Interviewer: Our target is a gammaproteobacterial protein containing an EFTu/EF1A elongation factor C-terminal domain: MPVEDKWYSIKVEAIVSLLPASESGRVNGITSGYRPNHNFGGPENVEMRMGQITVQNNEWITPGESKPVKIHFIMPDGYVVDLFPGLIWRIQEGGNLVGSGKITKLISSDVPVN

The starting binder is this nanobody: QVQLVESGGGLVQAGGSLRLSCAASGYTDSIFVIGWFRQAPGKEREGVAAMFWDGSSSLYADSVKGRFTISRDKGKNTVYLQMDSLKPEDTATYYCAALLQDPEGNLSQQWGQGTQVTVSS

Predicted complex (target, then binder):
């Protein structure tokens, strides 16, 4: 019998854009290791996904900037979101919108963790 | 390397509460993500809740959102699932599961033995 209860590791390249501080209220930037809420369902969606952002060369993204990143999403079985190049999603802290992402490339998709 | 031991299951009346515990031991610094899955008789095992080990963000199944809370005390190796407003549909074996990451970034998983939750109407 195949193992049905799995963690799924999904890695993408993306562009992450932070809103200006005047819009989000967030005055500090983000860098590698950032683990915000990822919202793929629009402004009224409350189902978030887990993903860790690694900024290229461990640089900082400051409010109002956009920079390339890699994102490592971890999604339990039953919670996998279909990710594809061009998909735009909301990046939030709790319910507060702080930025957005746009997928540029799938590095690996729906790979079960052994 | 890492061992997970669940406790806190039992029989509870609908509308009641239970708190499950998952004690992690061993090389717990390797834990990246930890969470709870459940399996009811005749059904596929399903994810219930998960969080990054550092507590930075979490997720919940739609069926438990607003009723269940995953948490971990800072600096402690015990993860909890607070289950409120329990329904007969929550009857299942609940498993603690961790996603471990080595220094090279390779992932592996570890599972507990499971604890039974039975919700009577």
């Amino acid at each position: 019998m195949p193992v049905e209860d799995k963690w799924y590791s999904i890695k993408v390249e993306a562009i992450v854009s932070l809103l200006p501080a005047s819009e989000s209220g967030r005055v500090n930037g983000i860098t590698s290791g950032y683990r915000p809420n990822h919202n793929f369902g629009g402004p009224e969606n409350v189902e978030m996904r887990m993903g860790q952002i690694t900024v290229q060369n461990n640089e900082w993204i400051t409010p109002g900037e956009s920079k390339p990143v890699k994102i490592h999403f971890i999604m339990p079985d039953g919670y996998v979101v279909d990710l594809f190049p061009g998909l735009i999603w909301r990046i939030q802290e709790g319910g507060n919108l702080v930025g957005s992402g746009k997928i540029t490339k799938l590095i690996s998709s729906d790979v079960p963790v052994n | 390397q890492v061992q997970l031991v669940e406790s806190g299951g039992g029989l509870v009346q609908a509308g009641g509460s239970l708190r499950l515990s998952c004690a992690a031991s061993g090389y717990t610094d390797s834990i990246f993500v930890i969470g709870w899955f459940r399996q009811a008789p005749g059904k596929e095992r399903e994810g219930v809740a998960a969080m990054f080990w550092d507590g930075s963000s979490s997720l919940y199944a739609d069926s438990v959102k607003g009723r269940f809370t995953i948490s971990r005390d800072k600096g402690k190796n015990t993860v909890y699932l607070q289950m409120d407003s329990l329904k007969p549909e929550d009857t299942a074996t609940y498993y603690c599961a961790a996603l471990l990451q080595d220094p090279e970034g390779n992932l592996s998983q570890q599972w507990g033995q499971g604890t039974q939750v039975t919700v009577s109407s």

How does it sit?

Designer: All structures and binding effects here are computed, not measured. Numbering runs sequentially along each chain. The binder's Val33, Phe37, Ala50, Ala97 and Leu99 surround target Trp7, while CDR2 meets target Arg35 and Met50. CDR1 also covers target Ile74, and CDR3 reaches the target's tail at Val113.

Interviewer: What does swapping binder Ser57 to Ile do?

Designer: It underperforms badly in silico. Ser57, in CDR2, hydrogen-bonds to the backbone of target Arg35. Isoleucine has no hydroxyl to offer, which may be why the variant cannot be placed reliably.

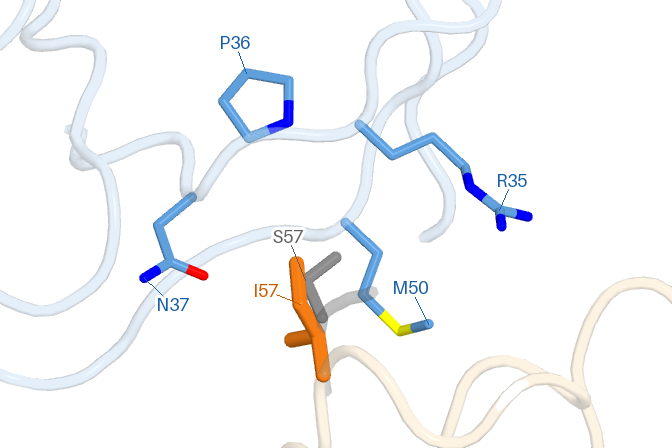
Ser57 to Ile, with the old side chain gray, the new one orange, and target Arg35, Pro36, Asn37 and Met50 blue. Only one of the repeated predictions is pictured each time, with dashes for its possible hydrogen bonds; the discussion ignores those that don't recur across predictions.

Interviewer: And Ser57 to Tyr?

Designer: That is a far poorer predicted binder, with no dependable pose. Tyrosine carries its hydroxyl beyond a bulky ring, so the backbone bond probably needs a small polar residue.

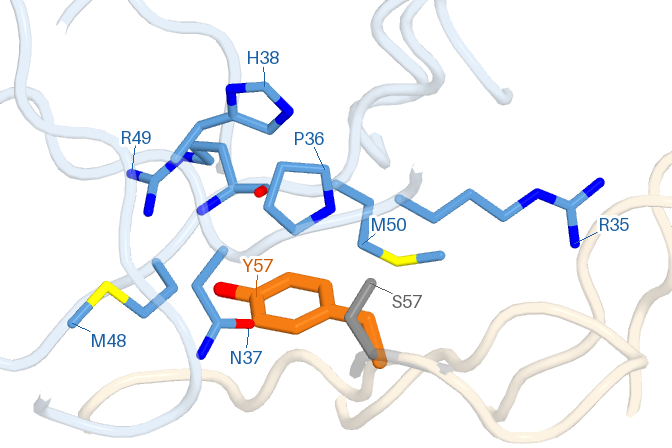
Ser57 to Tyr, overlaid on the earlier pose, near target Arg35, Asn37 and Met50.

Interviewer: What about Phe32 to Val, in CDR1?

Designer: It is predicted to be very damaging. Phe32 lies against target Arg35 and Ile74. Valine may be too short to reach them, though the variant's placement is uncertain.

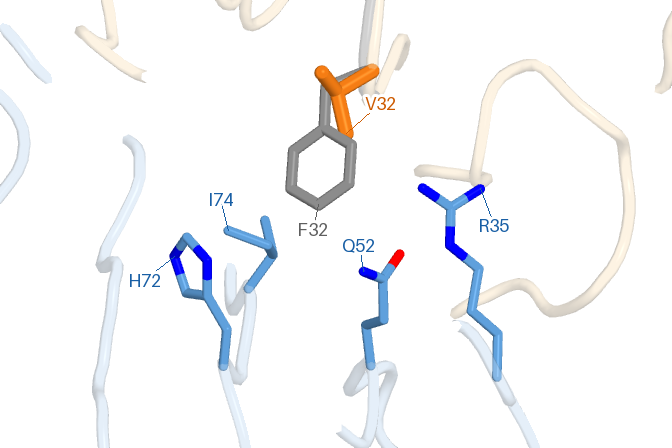
Phe32 to Val beside target Arg35, His72 and Ile74.

Interviewer: How does Gly35 to Ser fare?

Designer: Predicted binding is much weaker. This CDR1 glycine only grazes target Trp7, and serine yields no convincing complex. I suspect there is little room for a side chain.

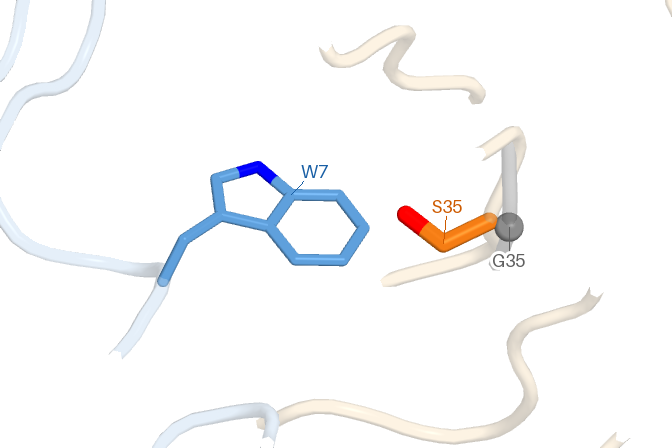
Gly35 to Ser beside target Trp7.

Interviewer: And Phe52 to Pro, in CDR2?

Designer: It underperforms severely in silico. Phe52 rests on target Arg35, Met50 and Gly51. Proline removes the aromatic face and constrains the backbone, and either could explain the lack of a clear pose.

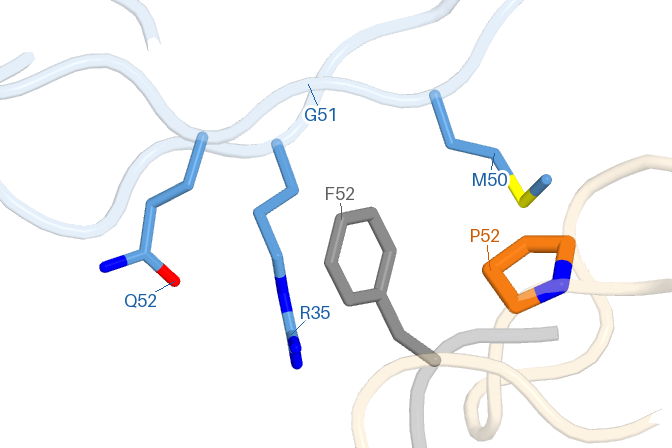
Phe52 to Pro near target Arg35, Met50 and Gly51.

Interviewer: What happens with Ser56 to Gln?

Designer: It is predicted to bind more tightly and becomes the incumbent, the design that later swaps build on. Ser56 simply leans on target Arg35. Glutamine keeps that contact and hydrogen-bonds to the backbone of target Gly33 and Arg35, presumably because its amide reaches farther. Binder Asp54 also gains packing against target Arg35, and binder Leu59 against target Arg49.

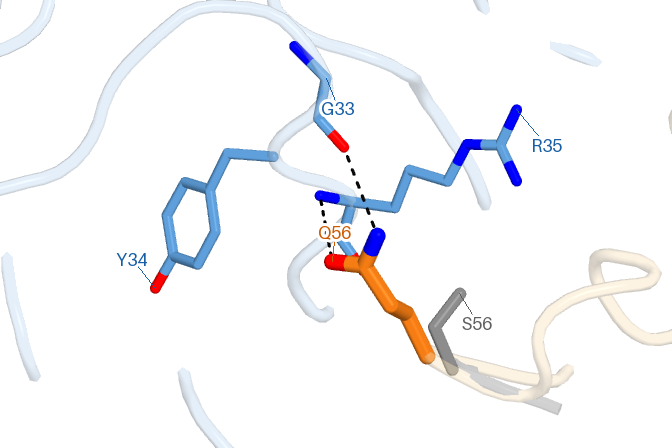
Ser56 to Gln with target Gly33, Tyr34 and Arg35.

Interviewer: How about Phe52 to Ile?

Designer: It is a much poorer predicted binder than the incumbent, whose ring spans target Arg35, Met50, Gly51 and Gln52. No trustworthy arrangement emerges, suggesting that hydrophobicity alone is insufficient here.

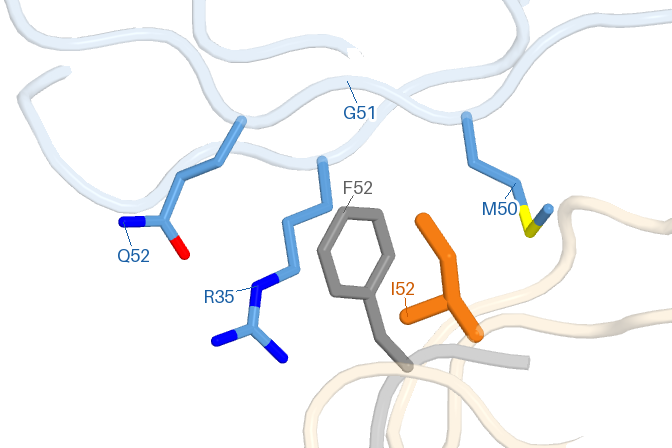
Phe52 to Ile near target Arg35, Met50 and Gln52.

Interviewer: And Leu59 to Asp, in CDR2?

Designer: It is predicted to be tolerated, with no real gain, so leucine stays. Leu59 touches target Arg49, Met50 and Pro76. Aspartate keeps the Met50 contact and forms a salt bridge with Arg49, but the framework loses contacts with target Val46, Glu47 and Tyr79. These changes may cancel out.

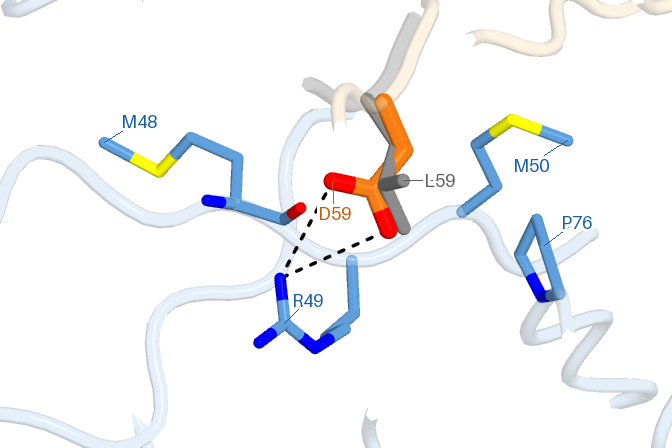
Leu59 to Asp beside target Arg49, Met50 and Pro76.

Interviewer: What about Asp54 to Arg together with Leu59 to Val?

Designer: The pair is predicted to be highly damaging, and its pose is unresolved. Binder Asp54 forms a salt bridge with target Arg35, which another arginine could repel. Valine may also fall short of leucine's contacts, so neither swap can take the blame alone.

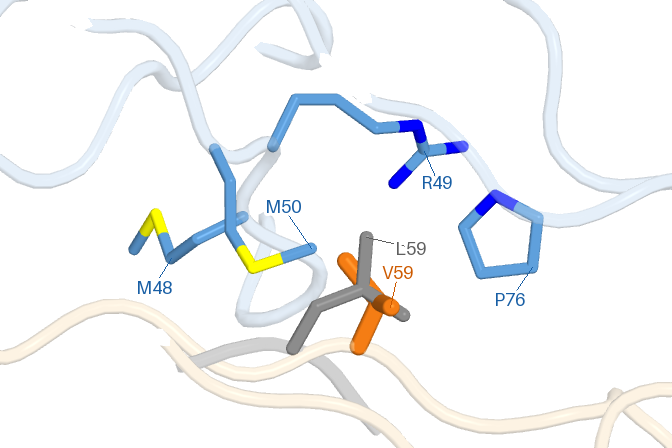
Leu59 to Val beside target Arg49, Met50 and Pro76.

Interviewer: What does Phe52 to Leu do?

Designer: It is predicted to bind far more weakly and finds no reliable placement. Taken with proline and isoleucine, this suggests that the target surface around Gly51 prefers a flat ring.

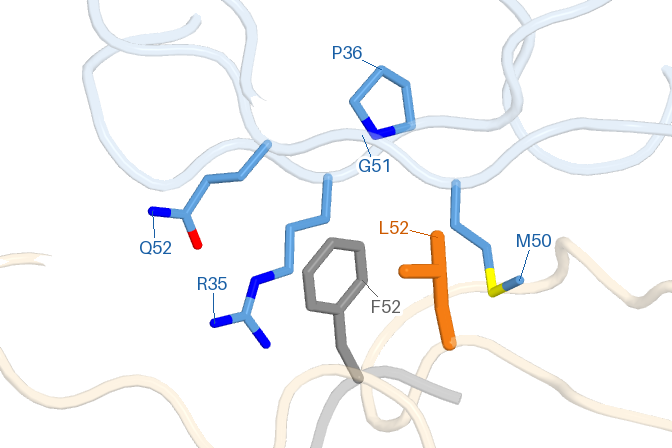
Phe52 to Leu near target Arg35, Met50 and Gly51.

Interviewer: And Phe52 to Trp?

Designer: This variant outperforms the incumbent in silico and replaces it. Tryptophan keeps phenylalanine's contacts and adds target Ile74, so a broader ring seems to cover the patch better. Meanwhile, binder Phe32 trades target Arg35 for His72.

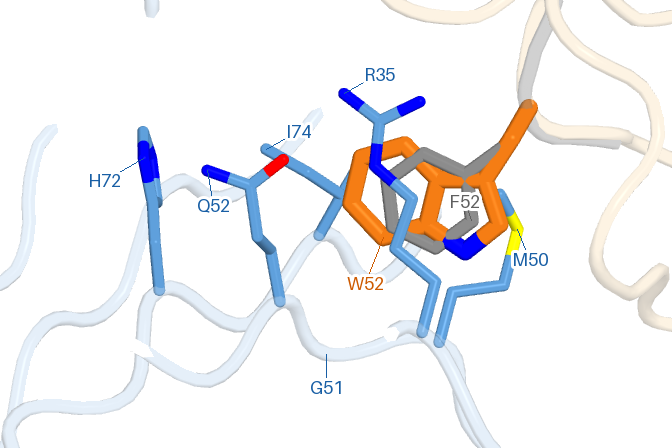
Phe52 to Trp with target Arg35, Met50, Gly51 and Ile74.

Interviewer: How does Ser108 to Tyr fare, in CDR3?

Designer: It is a poorer predicted binder. Either residue lies against target Val113. Elsewhere, framework packing shifts from target Asp5 to Lys6, and binder Gln109 gains a hydrogen bond to that aspartate. These contacts don't clearly explain the decline.

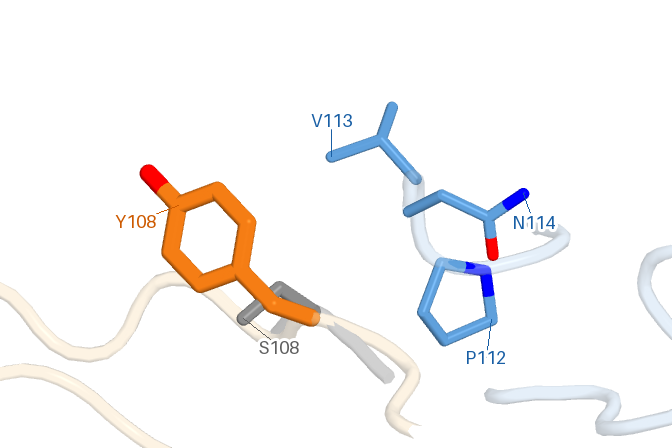
Ser108 to Tyr beside target Pro112, Val113 and Asn114.

Interviewer: What about Gly35 to Asn with Gln101 to Thr?

Designer: Together they underperform heavily in silico, leaving no credible pose. Binder Gly35 and Gln101 only brush target Trp7 and His72, respectively. Crowding at binder position 35 would fit the serine result there, but the CDR3 swap may contribute too.

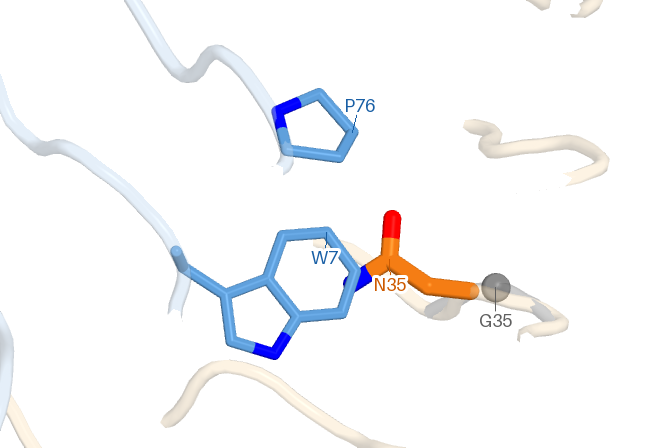
Gly35 to Asn, overlaid on the earlier pose, near target Trp7 and Pro76.

Interviewer: And Val33 to Ser, in CDR1?

Designer: Much weaker binding is predicted. Valine nestles among target Trp7, Met50 and Ile74, whereas serine hardly reaches them, and binder Ala97 loses its Trp7 contact as well. A small polar group probably leaves this hydrophobic patch underfilled.

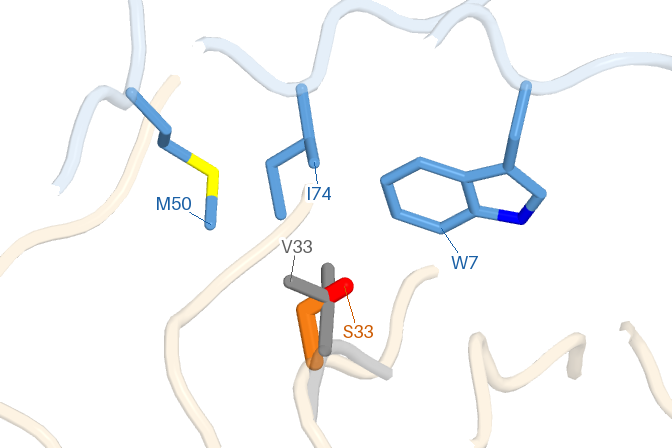
Val33 to Ser among target Trp7, Met50 and Ile74.

Interviewer: What happens with Ala97 to Leu plus Ser108 to Tyr?

Designer: That CDR3 pair is predicted to be severely damaging. Leucine still meets target Trp7, as alanine does, but tyrosine only skims target Val113 and Asn114. The drop exceeds that of tyrosine alone, hinting that extra bulk beside Trp7 is unwelcome.

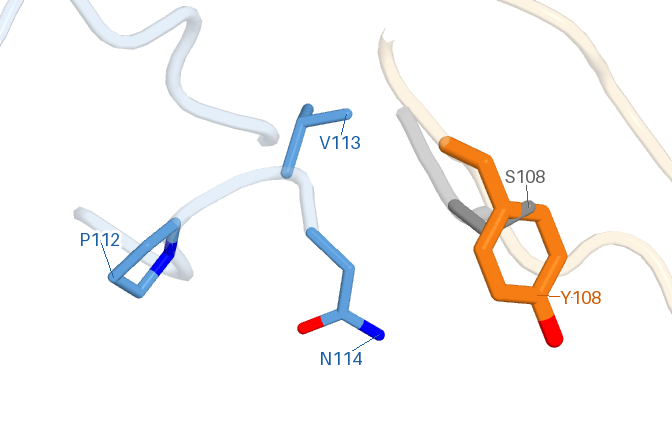
Ser108 to Tyr near target Pro112, Val113 and Asn114.

Interviewer: And Leu59 to Phe plus Ser108 to Tyr?

Designer: The combination is predicted to be advantageous, and both swaps enter the incumbent. Phe59 keeps target Met50 and Pro76 and exchanges Arg49 for Tyr79. Tyr108 retains the contact with target Val113, while binder Trp111 leaves target Asp5. Since tyrosine alone underperforms, the gain probably involves phenylalanine's ring suiting its nonpolar and aromatic neighbours, though that swap is never seen alone.

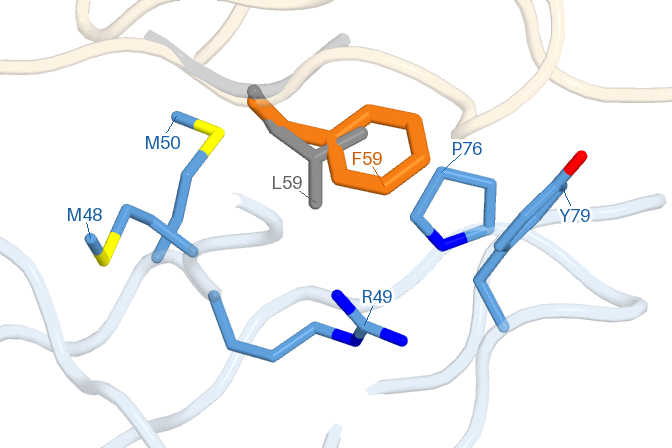
Leu59 to Phe with target Met50, Pro76 and Tyr79.

Interviewer: How about Gln109 to Gly, in CDR3?

Designer: Predicted binding is about unchanged, and the incumbent stays. Gln109 touches target Trp7 and Pro112 and hydrogen-bonds to the backbone of target Pro112 and Val113. Glycine merely grazes target Asn114. The contacts don't explain why this costs so little.

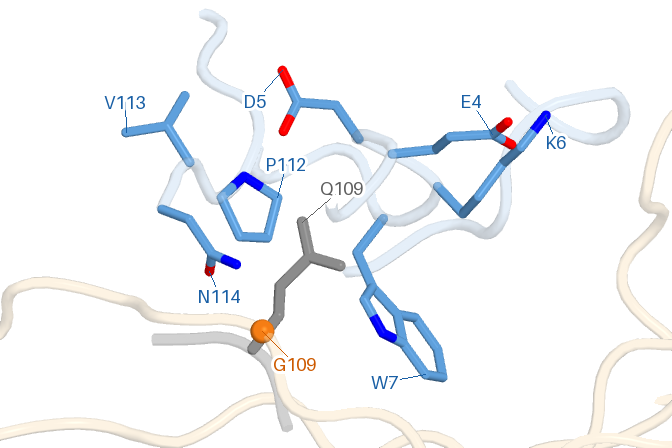
Gln109 to Gly near target Trp7, Pro112, Val113 and Asn114.

Interviewer: And Phe32 to Ile?

Designer: It underperforms in silico. Phe32 sits against target His72 and Ile74, while isoleucine holds no lasting contact. Binder Leu107 gains a backbone hydrogen bond with target Val113, apparently without making up the loss. As with valine, the ring's reach seems to be missed.

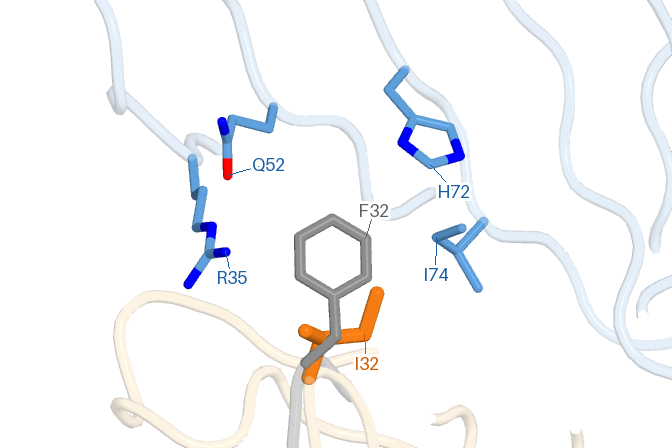
Phe32 to Ile near target His72 and Ile74.

Interviewer: Which design is best overall?

Designer: The one carrying Phe52 to Trp, Ser56 to Gln, Leu59 to Phe and Ser108 to Tyr. It is a far better predicted binder than the start, with a confidently modelled interface: QVQLVESGGGLVQAGGSLRLSCAASGYTDSIFVIGWFRQAPGKEREGVAAMWWDGQSSFYADSVKGRFTISRDKGKNTVYLQMDSLKPEDTATYYCAALLQDPEGNLYQQWGQGTQVTVSS

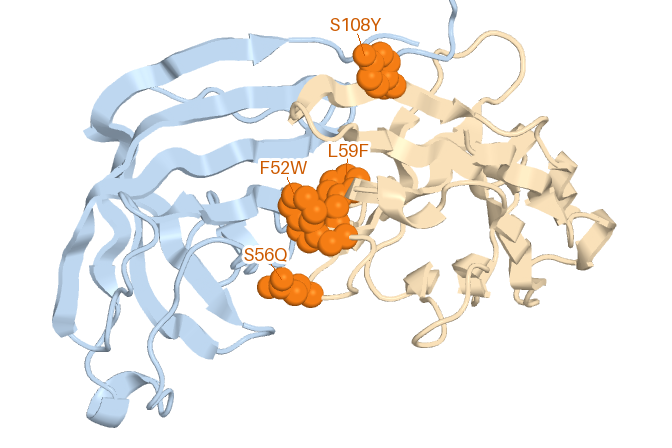
The final complex, with the target pale blue, the binder pale orange and the changed side chains as orange spheres.

Interviewer: So what does this target want from a binder?

Designer: The predictions favor hydrophobic cover over target Trp7, Met50 and Ile74. On the binder, that means valine at 33, phenylalanine at 32 and an aromatic ring at 52, preferably tryptophan. Position 59 tolerates aspartate but does best with phenylalanine, at least alongside Tyr108. Around target Arg35, they favor polar binder residues: Gln56 and Ser57 for backbone hydrogen bonds, and probably Asp54 for its salt bridge.

They argue against replacing the binder's rings at 32 or 52 with aliphatic side chains, putting serine at 33, or enlarging Gly35, Ser57 and possibly Ala97. Binder Gln109 appears dispensable despite its contacts with the target's tail.